Mutating a minibinder against a Camelimonas Nudix hydrolase domain protein

The target is a Nudix hydrolase domain-containing protein from Camelimonas, or possibly one domain of it. Its site combines strands, loops and a stretch of helix, with leucines lying among charged residues.

Target sequence: MKRTEGSQVAALPYRRLVDGSLQIMLITSRETGRWVIPKGWPMKRRTASQAAAQEAFEEAGLRGRIGEQPLGAYGYVKRRKNGQLQQCTVTVYPLLVRGQEADWPEHGQRQCVWYAQDNAAAQVAEPELAEIIETLDERLLGALPRSRTRAQLPILGGDGGLRSIRDVTPLRSGKDPVAETADMAQD

Starting 64-residue minibinder: MSLVEFLMRVVLEGDAESVAYHWEGYGLPPIVKNEEKARELKEKYKDDPEKLREFLEEAFEEAQ

A model of the two together, with the target as the first chain:
């Protein structure tokens, strides 16, 4: 059976509380109700990071600052109606969220919930995405452009913060949405 | 990792653009408004991490 392949981009929406703890916004997939992060296909007139930021706005109304260095990537397999499998690789960019608009294109079509970092990792089905969430600070630091005296700089993922996206066992984690934070009055 | 410790690592390990990016992104007081101020912060504290921690802690208290 021929397997098709796809390459997508995603924004990992996060915020940091004054005590240093991280929260991740997850959204429900419209098709399955599973907890995911905003993602979509590349856009011809945008960079990968800009496309990820646009998806976060369209799907969750999020405004913030998108990082240009990816945090990593995760894979998932989409099962088509005819039984065919599509292997998708999703490159993940950090979105430091400043707020959520009052209205946006997919408003009302998805739940959007802030989870504490460890709870967010427990909600997503993809093991590699859970790992990105669990190790977010190390990945943010590893993605820093380092001071160099030369024009050539490290690419993708920094010098040592990125792990192989194929080290994890593919597991499904079918979990119900969990509202860990009582309110979203962060503005 | 605490926000103070995270920002210390950004200041000490990253370039000036990264310092400004994270500083602005967290809405901290406008002490680090641009790369020039970020470079001044890095140079001032490059050999004294504990003074950098103290500075950042005071900046957060003022941001209340």
């Amino acid at each position: 059976m021929k397997r098709t392949e796809g390459s997508q981009v995603a924004a990992l929406p996060y915020r940091r509380l004054v005590d240093g703890s991280l929260q991740i916004m997850l959204i429900t997939s419209r098709e399955t109700g599973r907890w995911v992060i905003p993602k979509g296909w590349p856009m011809k007139r945008r960079t990968a990071s800009q496309a990820a930021a646009q998806e976060a706005f369209e799907e969750a109304g999020l405004r913030g600052r998108i990082g240009e260095q990816p945090l990593g990537a995760y894979g998932y397999v989409k099962r088509r109606k005819n039984g065919q499998l599509q292997q998708c690789t999703v490159t993940v960019y950090p979105l430091l969220v400043r707020g959520q608009e009052a209205d946006w294109p997919e408003h009302g079509q998805r739940q959007c919930v802030w989870y504490a970092q460890d709870n967010a990792a427990a909600q997503v089905a993809e093991p590699e995405l859970a790992e990105i969430i669990e190790t977010l600070d190390e990945r943010l630091l590893g993605a820093l452009p380092r001071s160099r005296t030369r024009a050539q700089l490290p690419i993708l993922g920094g010098d040592g913060g990125l792990r192989s996206i194929r080290d994890v066992t593919p597991l499904r984690s079918g979990k119900d949405p969990v509202a860990e934070t009582a309110d979203m009055a962060q503005d | 990792m605490s926000l103070v410790e995270f920002l210390m690592r950004v200041v000490l390990e990253g370039d000036a653009e990264s310092v400004a990016y994270h500083w602005e992104g967290y809405g901290l007081p406008p002490i680090v408004k641009n790369e020039e101020k970020a470079r001044e912060l890095k140079e001032k504290y490059k050999d004294d991490p504990e003074k950098l921690r103290e500075f950042l802690e005071e900046a957060f208290e003022e941001a209340q």

All structures and binding effects here are computed, and only experiments could confirm them.

At the start, binder helix 1 lays L3, F6 and R9 across a target patch made of R16, D137, L140 and L141. Helix 2 uses Y21, E24 and Y26 to reach target R65, L96 and R98. Each candidate is made from the best design so far, which I call the parent sequence.

The first candidate pairs R9F with G25W, and the predicted change in binding is a large decrease. Binder R9 rests on target L141, while G25 just grazes target L96 and R98. The mutant has no reliable placement. Tryptophan may not fit where glycine sits, but either mutation could be responsible.

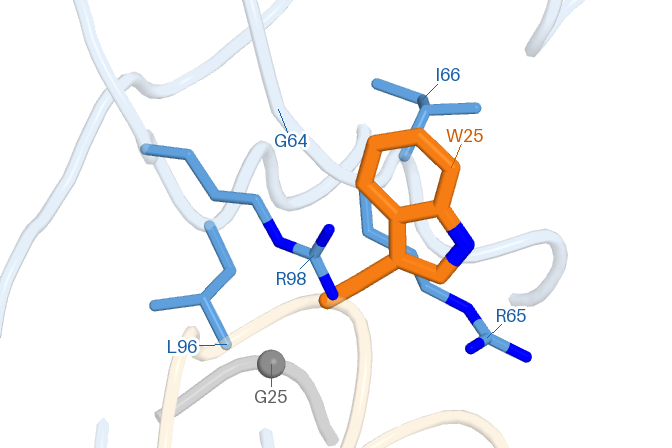
G25W near target R65, L96 and R98, with the old residue gray, the new one orange and target residues blue. Throughout, dashed lines are the polar contacts of just the one model drawn; the discussion ignores those that don't recur across predictions.

After L3W and Y26W together, predicted affinity is lower. Both original residues lean on target R16, and Y26 also hydrogen bonds to it and touches target L96. The larger rings might crowd that arginine, though the complex is too uncertain to show it.

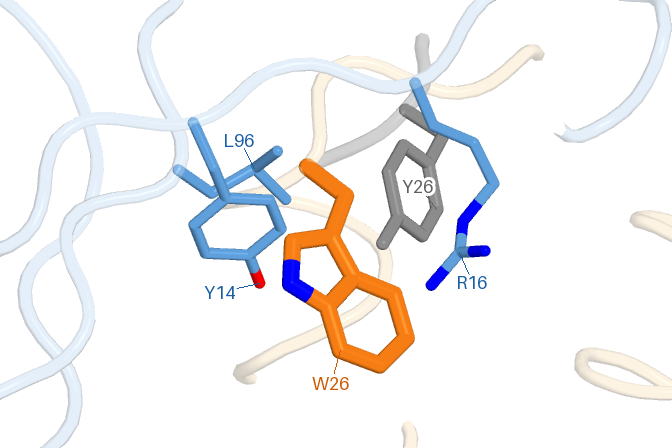
Y26W with target Y14, R16 and L96.

For binding to the target, F6I is predicted to be strongly detrimental. Binder F6 spans target R16, D137, L140 and L141, and no convincing pose emerges with isoleucine. A shorter, branched side chain probably cannot cover both the arginine and the leucines as a flat ring does.

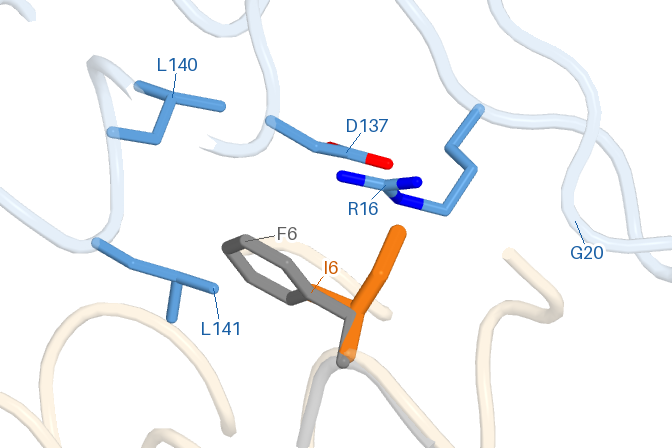
F6I among target R16, D137, L140 and L141.

The candidate with V10I and D15E is expected to bind much more loosely than the parent sequence. V10, in helix 1, brushes target L141, and D15, in the following loop, lies against target P145. Each mutation adds just a methylene group, yet the binder no longer settles clearly, and I cannot separate their effects.

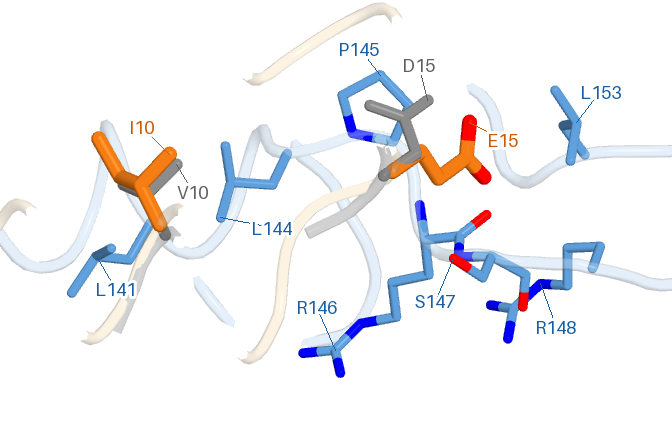
V10I and D15E near target L141, L144, P145 and R146.

Consider F6R with V32I. Relative to the parent sequence, predicted affinity is sharply lowered, and the binding mode becomes uncertain. Binder V32 is a loop residue with no lasting target contact, so suspicion falls on putting a positive charge beside target R16 and the leucines.

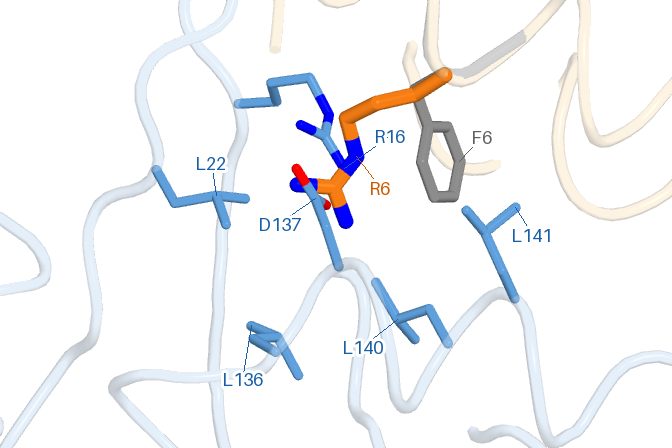
F6R with target R16, D137, L140 and L141.

For Y26W alone, the computed change in binding is a decrease. Tryptophan stays aromatic but lacks the tyrosine hydroxyl, and may fit poorly between target R16 and L96. Without a dependable pose, that remains an inference.

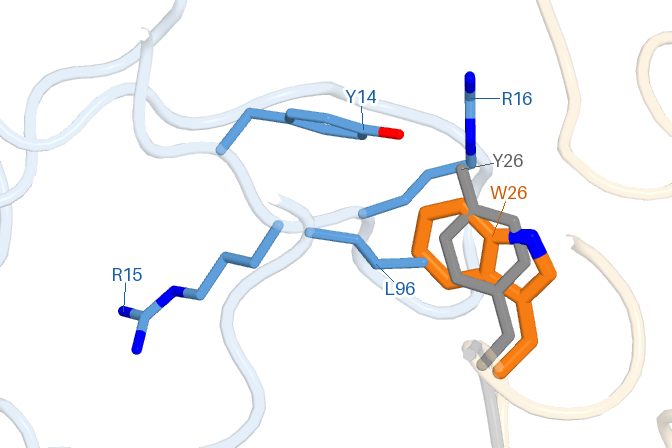
Y26W beside target Y14, R15, R16 and L96.

After D15L, predicted affinity is much lower. Leucine looks like a reasonable partner for target P145, which the aspartate touches, but no clear complex forms in the model. Extra hydrophobicity is apparently not enough in this binder loop.

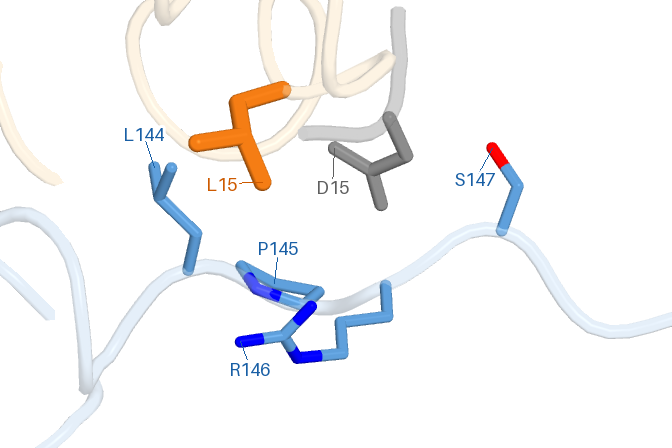
D15L near target L144, P145, R146 and S147.

For binding, E24Y in helix 2 is predicted to be detrimental. The glutamate forms a salt bridge with target R65, and its backbone hydrogen bonds to target R98. Tyrosine's contacts are unresolved, but losing a negative charge between these arginines is a plausible cost.

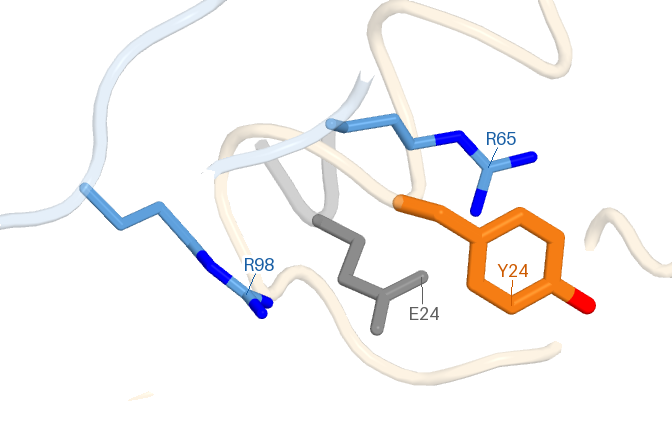
E24Y with target R65 and R98.

D15T is flagged as probably much tighter than the parent sequence in the predictions. Where aspartate lies against target P145, threonine rests on target G142 and makes a backbone-to-backbone hydrogen bond with target L141, although binder F6 loses its L141 contact. Since leucine fares badly here, simply removing the charge is an unlikely explanation. A small, beta-branched residue may shape the loop so the backbones can meet. D15T joins the parent sequence.

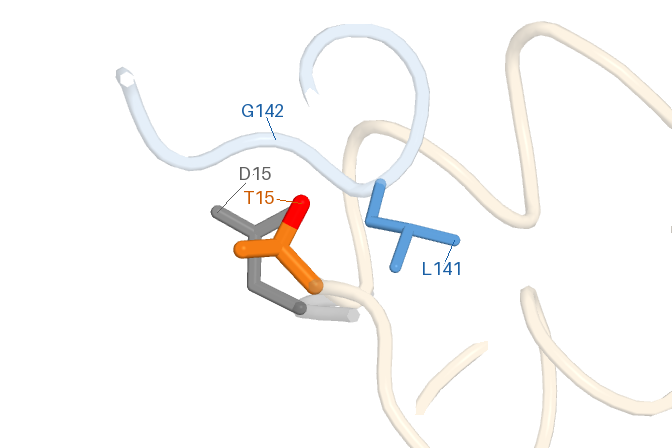
D15T with target L141 and G142.

Consider E17Y, in helix 2. Against the updated parent sequence, predicted affinity is lowered. Glutamate only skims target Q69, whereas tyrosine lies against it and hydrogen bonds to the backbone of target E68. The binder also shifts, and the added contacts do not explain the loss.

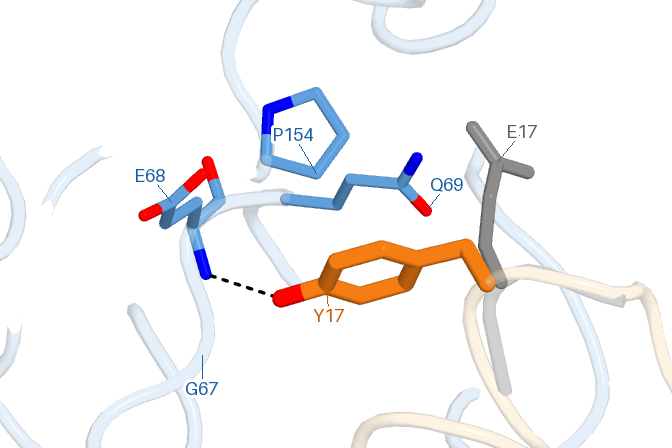
E17Y near target G67, E68 and Q69.

For S18D, also in helix 2, the predicted change is a large decrease in binding. Serine hydrogen bonds to the backbone of target L140 and touches L141, while aspartate meets target L144 instead. The binder moves, bringing its F6, E13 and T15 against target L141, R146 and P145, respectively. It loses the T15 backbone bond and the V10 contact with target L141, along with a salt bridge from R9 to target E138. Aspartate cannot donate a hydrogen bond as serine does, which may start this rearrangement.

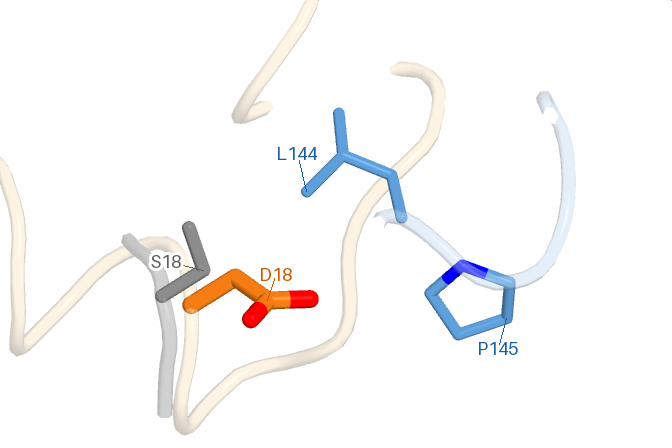
S18D with target L144 and P145.

After F6R alone, predicted affinity is far lower. The ring's packing on target R16, D137 and L140 gives way to an ill-defined complex. Arginine could in principle pair with D137, but repulsion from R16 and lost aromatic packing probably matter more.

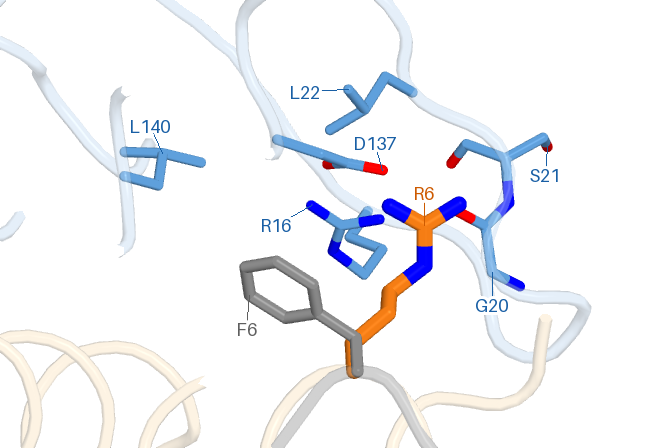
F6R among target R16, L22, D137 and L140.

For binding to the target, F6W with R9K is predicted to be beneficial. Tryptophan keeps the contacts with target R16, D137 and L140 and also reaches L141. Lysine stays on target L141 but lacks arginine's salt bridge to target E138. As the pose adjusts, binder L3 gains a backbone-to-backbone hydrogen bond with target V18. The broader ring is a tempting explanation, but neither mutation is tested alone. Both are carried forward.

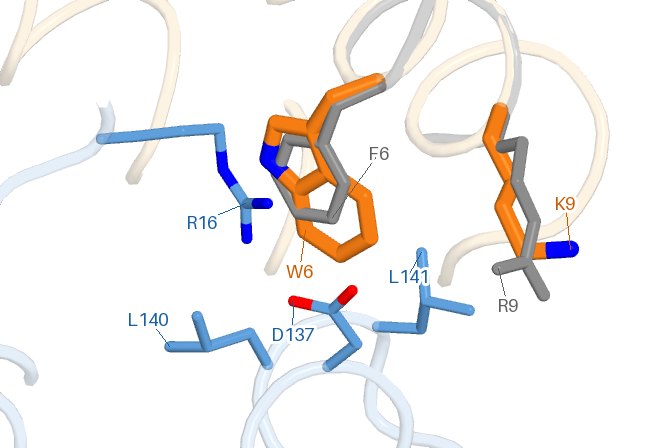
F6W and R9K with target R16, D137, L140 and L141.

Y26F is expected to bind much more loosely than this new parent sequence. Tyrosine here rests on target L96, and phenylalanine keeps that contact and adds target R16 as the binder repositions. The hydroxyl seems to matter, but these contacts do not reveal why.

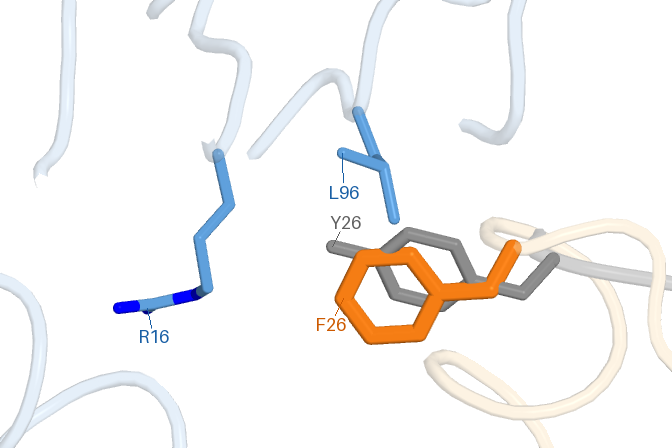
Y26F with target R16 and L96.

Consider G27R, in the loop after helix 2. Predicted affinity is neither clearly raised nor lowered. Glycine has no persistent target contact, while arginine lies against target R98, bringing like charges together. Packing and repulsion may roughly cancel, and the parent sequence keeps its glycine.

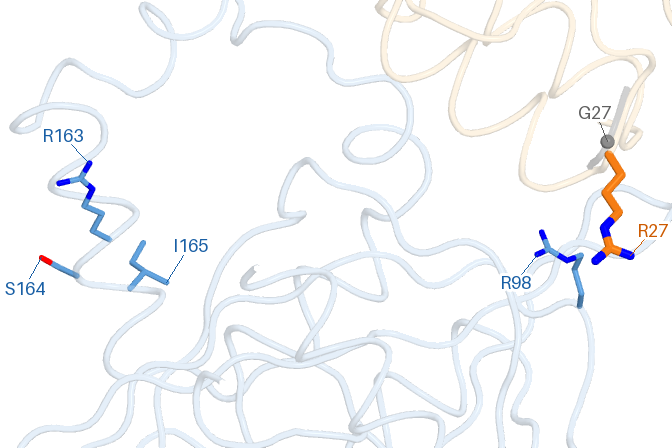
G27R near target R98, R163, S164 and I165.

For S2Q with Y26H, the computed change in binding is a large decrease. Binder position 2, just before helix 1, only grazes target V18, D19 and G20 with either residue, and histidine retains tyrosine's contact with target L96. In the shifted pose, binder Y21 gains hydrogen bonds to the backbones of target R65 and P94, and binder H22 to that of target L140. These gains do not account for the drop. The other results at position 26 make Y26H the likelier cause, though it is not isolated.

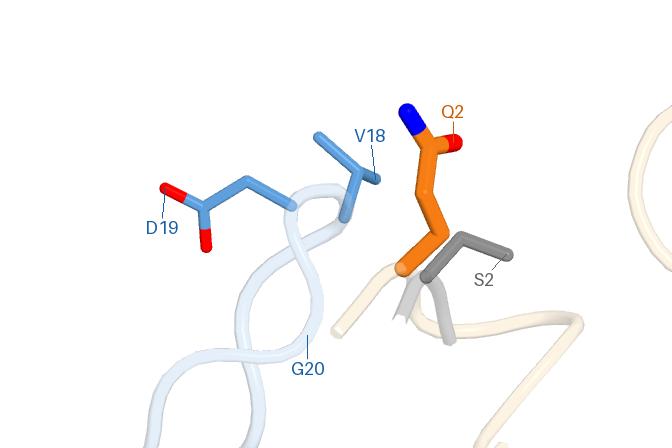
S2Q beside target V18, D19 and G20.

The best design overall carries F6W, R9K and D15T. It has a confidently modelled interface and is predicted to bind far better than the start.

Final sequence: MSLVEWLMKVVLEGTAESVAYHWEGYGLPPIVKNEEKARELKEKYKDDPEKLREFLEEAFEEAQ

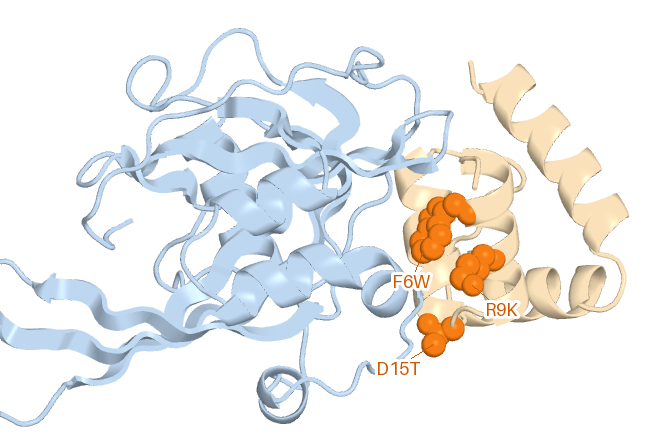
The final complex, with the target pale blue, the binder pale orange and the side chains of F6W, R9K and D15T as orange spheres.

For this target, the predictions favor a broad aromatic ring at binder position 6, covering target R16, D137, L140 and L141, with L3, K9 and V10 packing alongside. They also favor small hydroxyl-bearing residues where the binder meets the target backbone: threonine at 15, whose backbone bonds to target L141, and serine at 18, which bonds to target L140. Further along helix 2, the favored design keeps Y21 against target Y14, R65 and P94, an acidic E24 paired with target R65, a compact G25 by target R98, and tyrosine at 26 on target L96.

The predictions argue against isoleucine or arginine at binder position 6, leucine at 15, aspartate at 18, tyrosine at 17 or 24, and phenylalanine or tryptophan at 26. Check the whole pose after each mutation, because a new local contact can come with weaker predicted binding.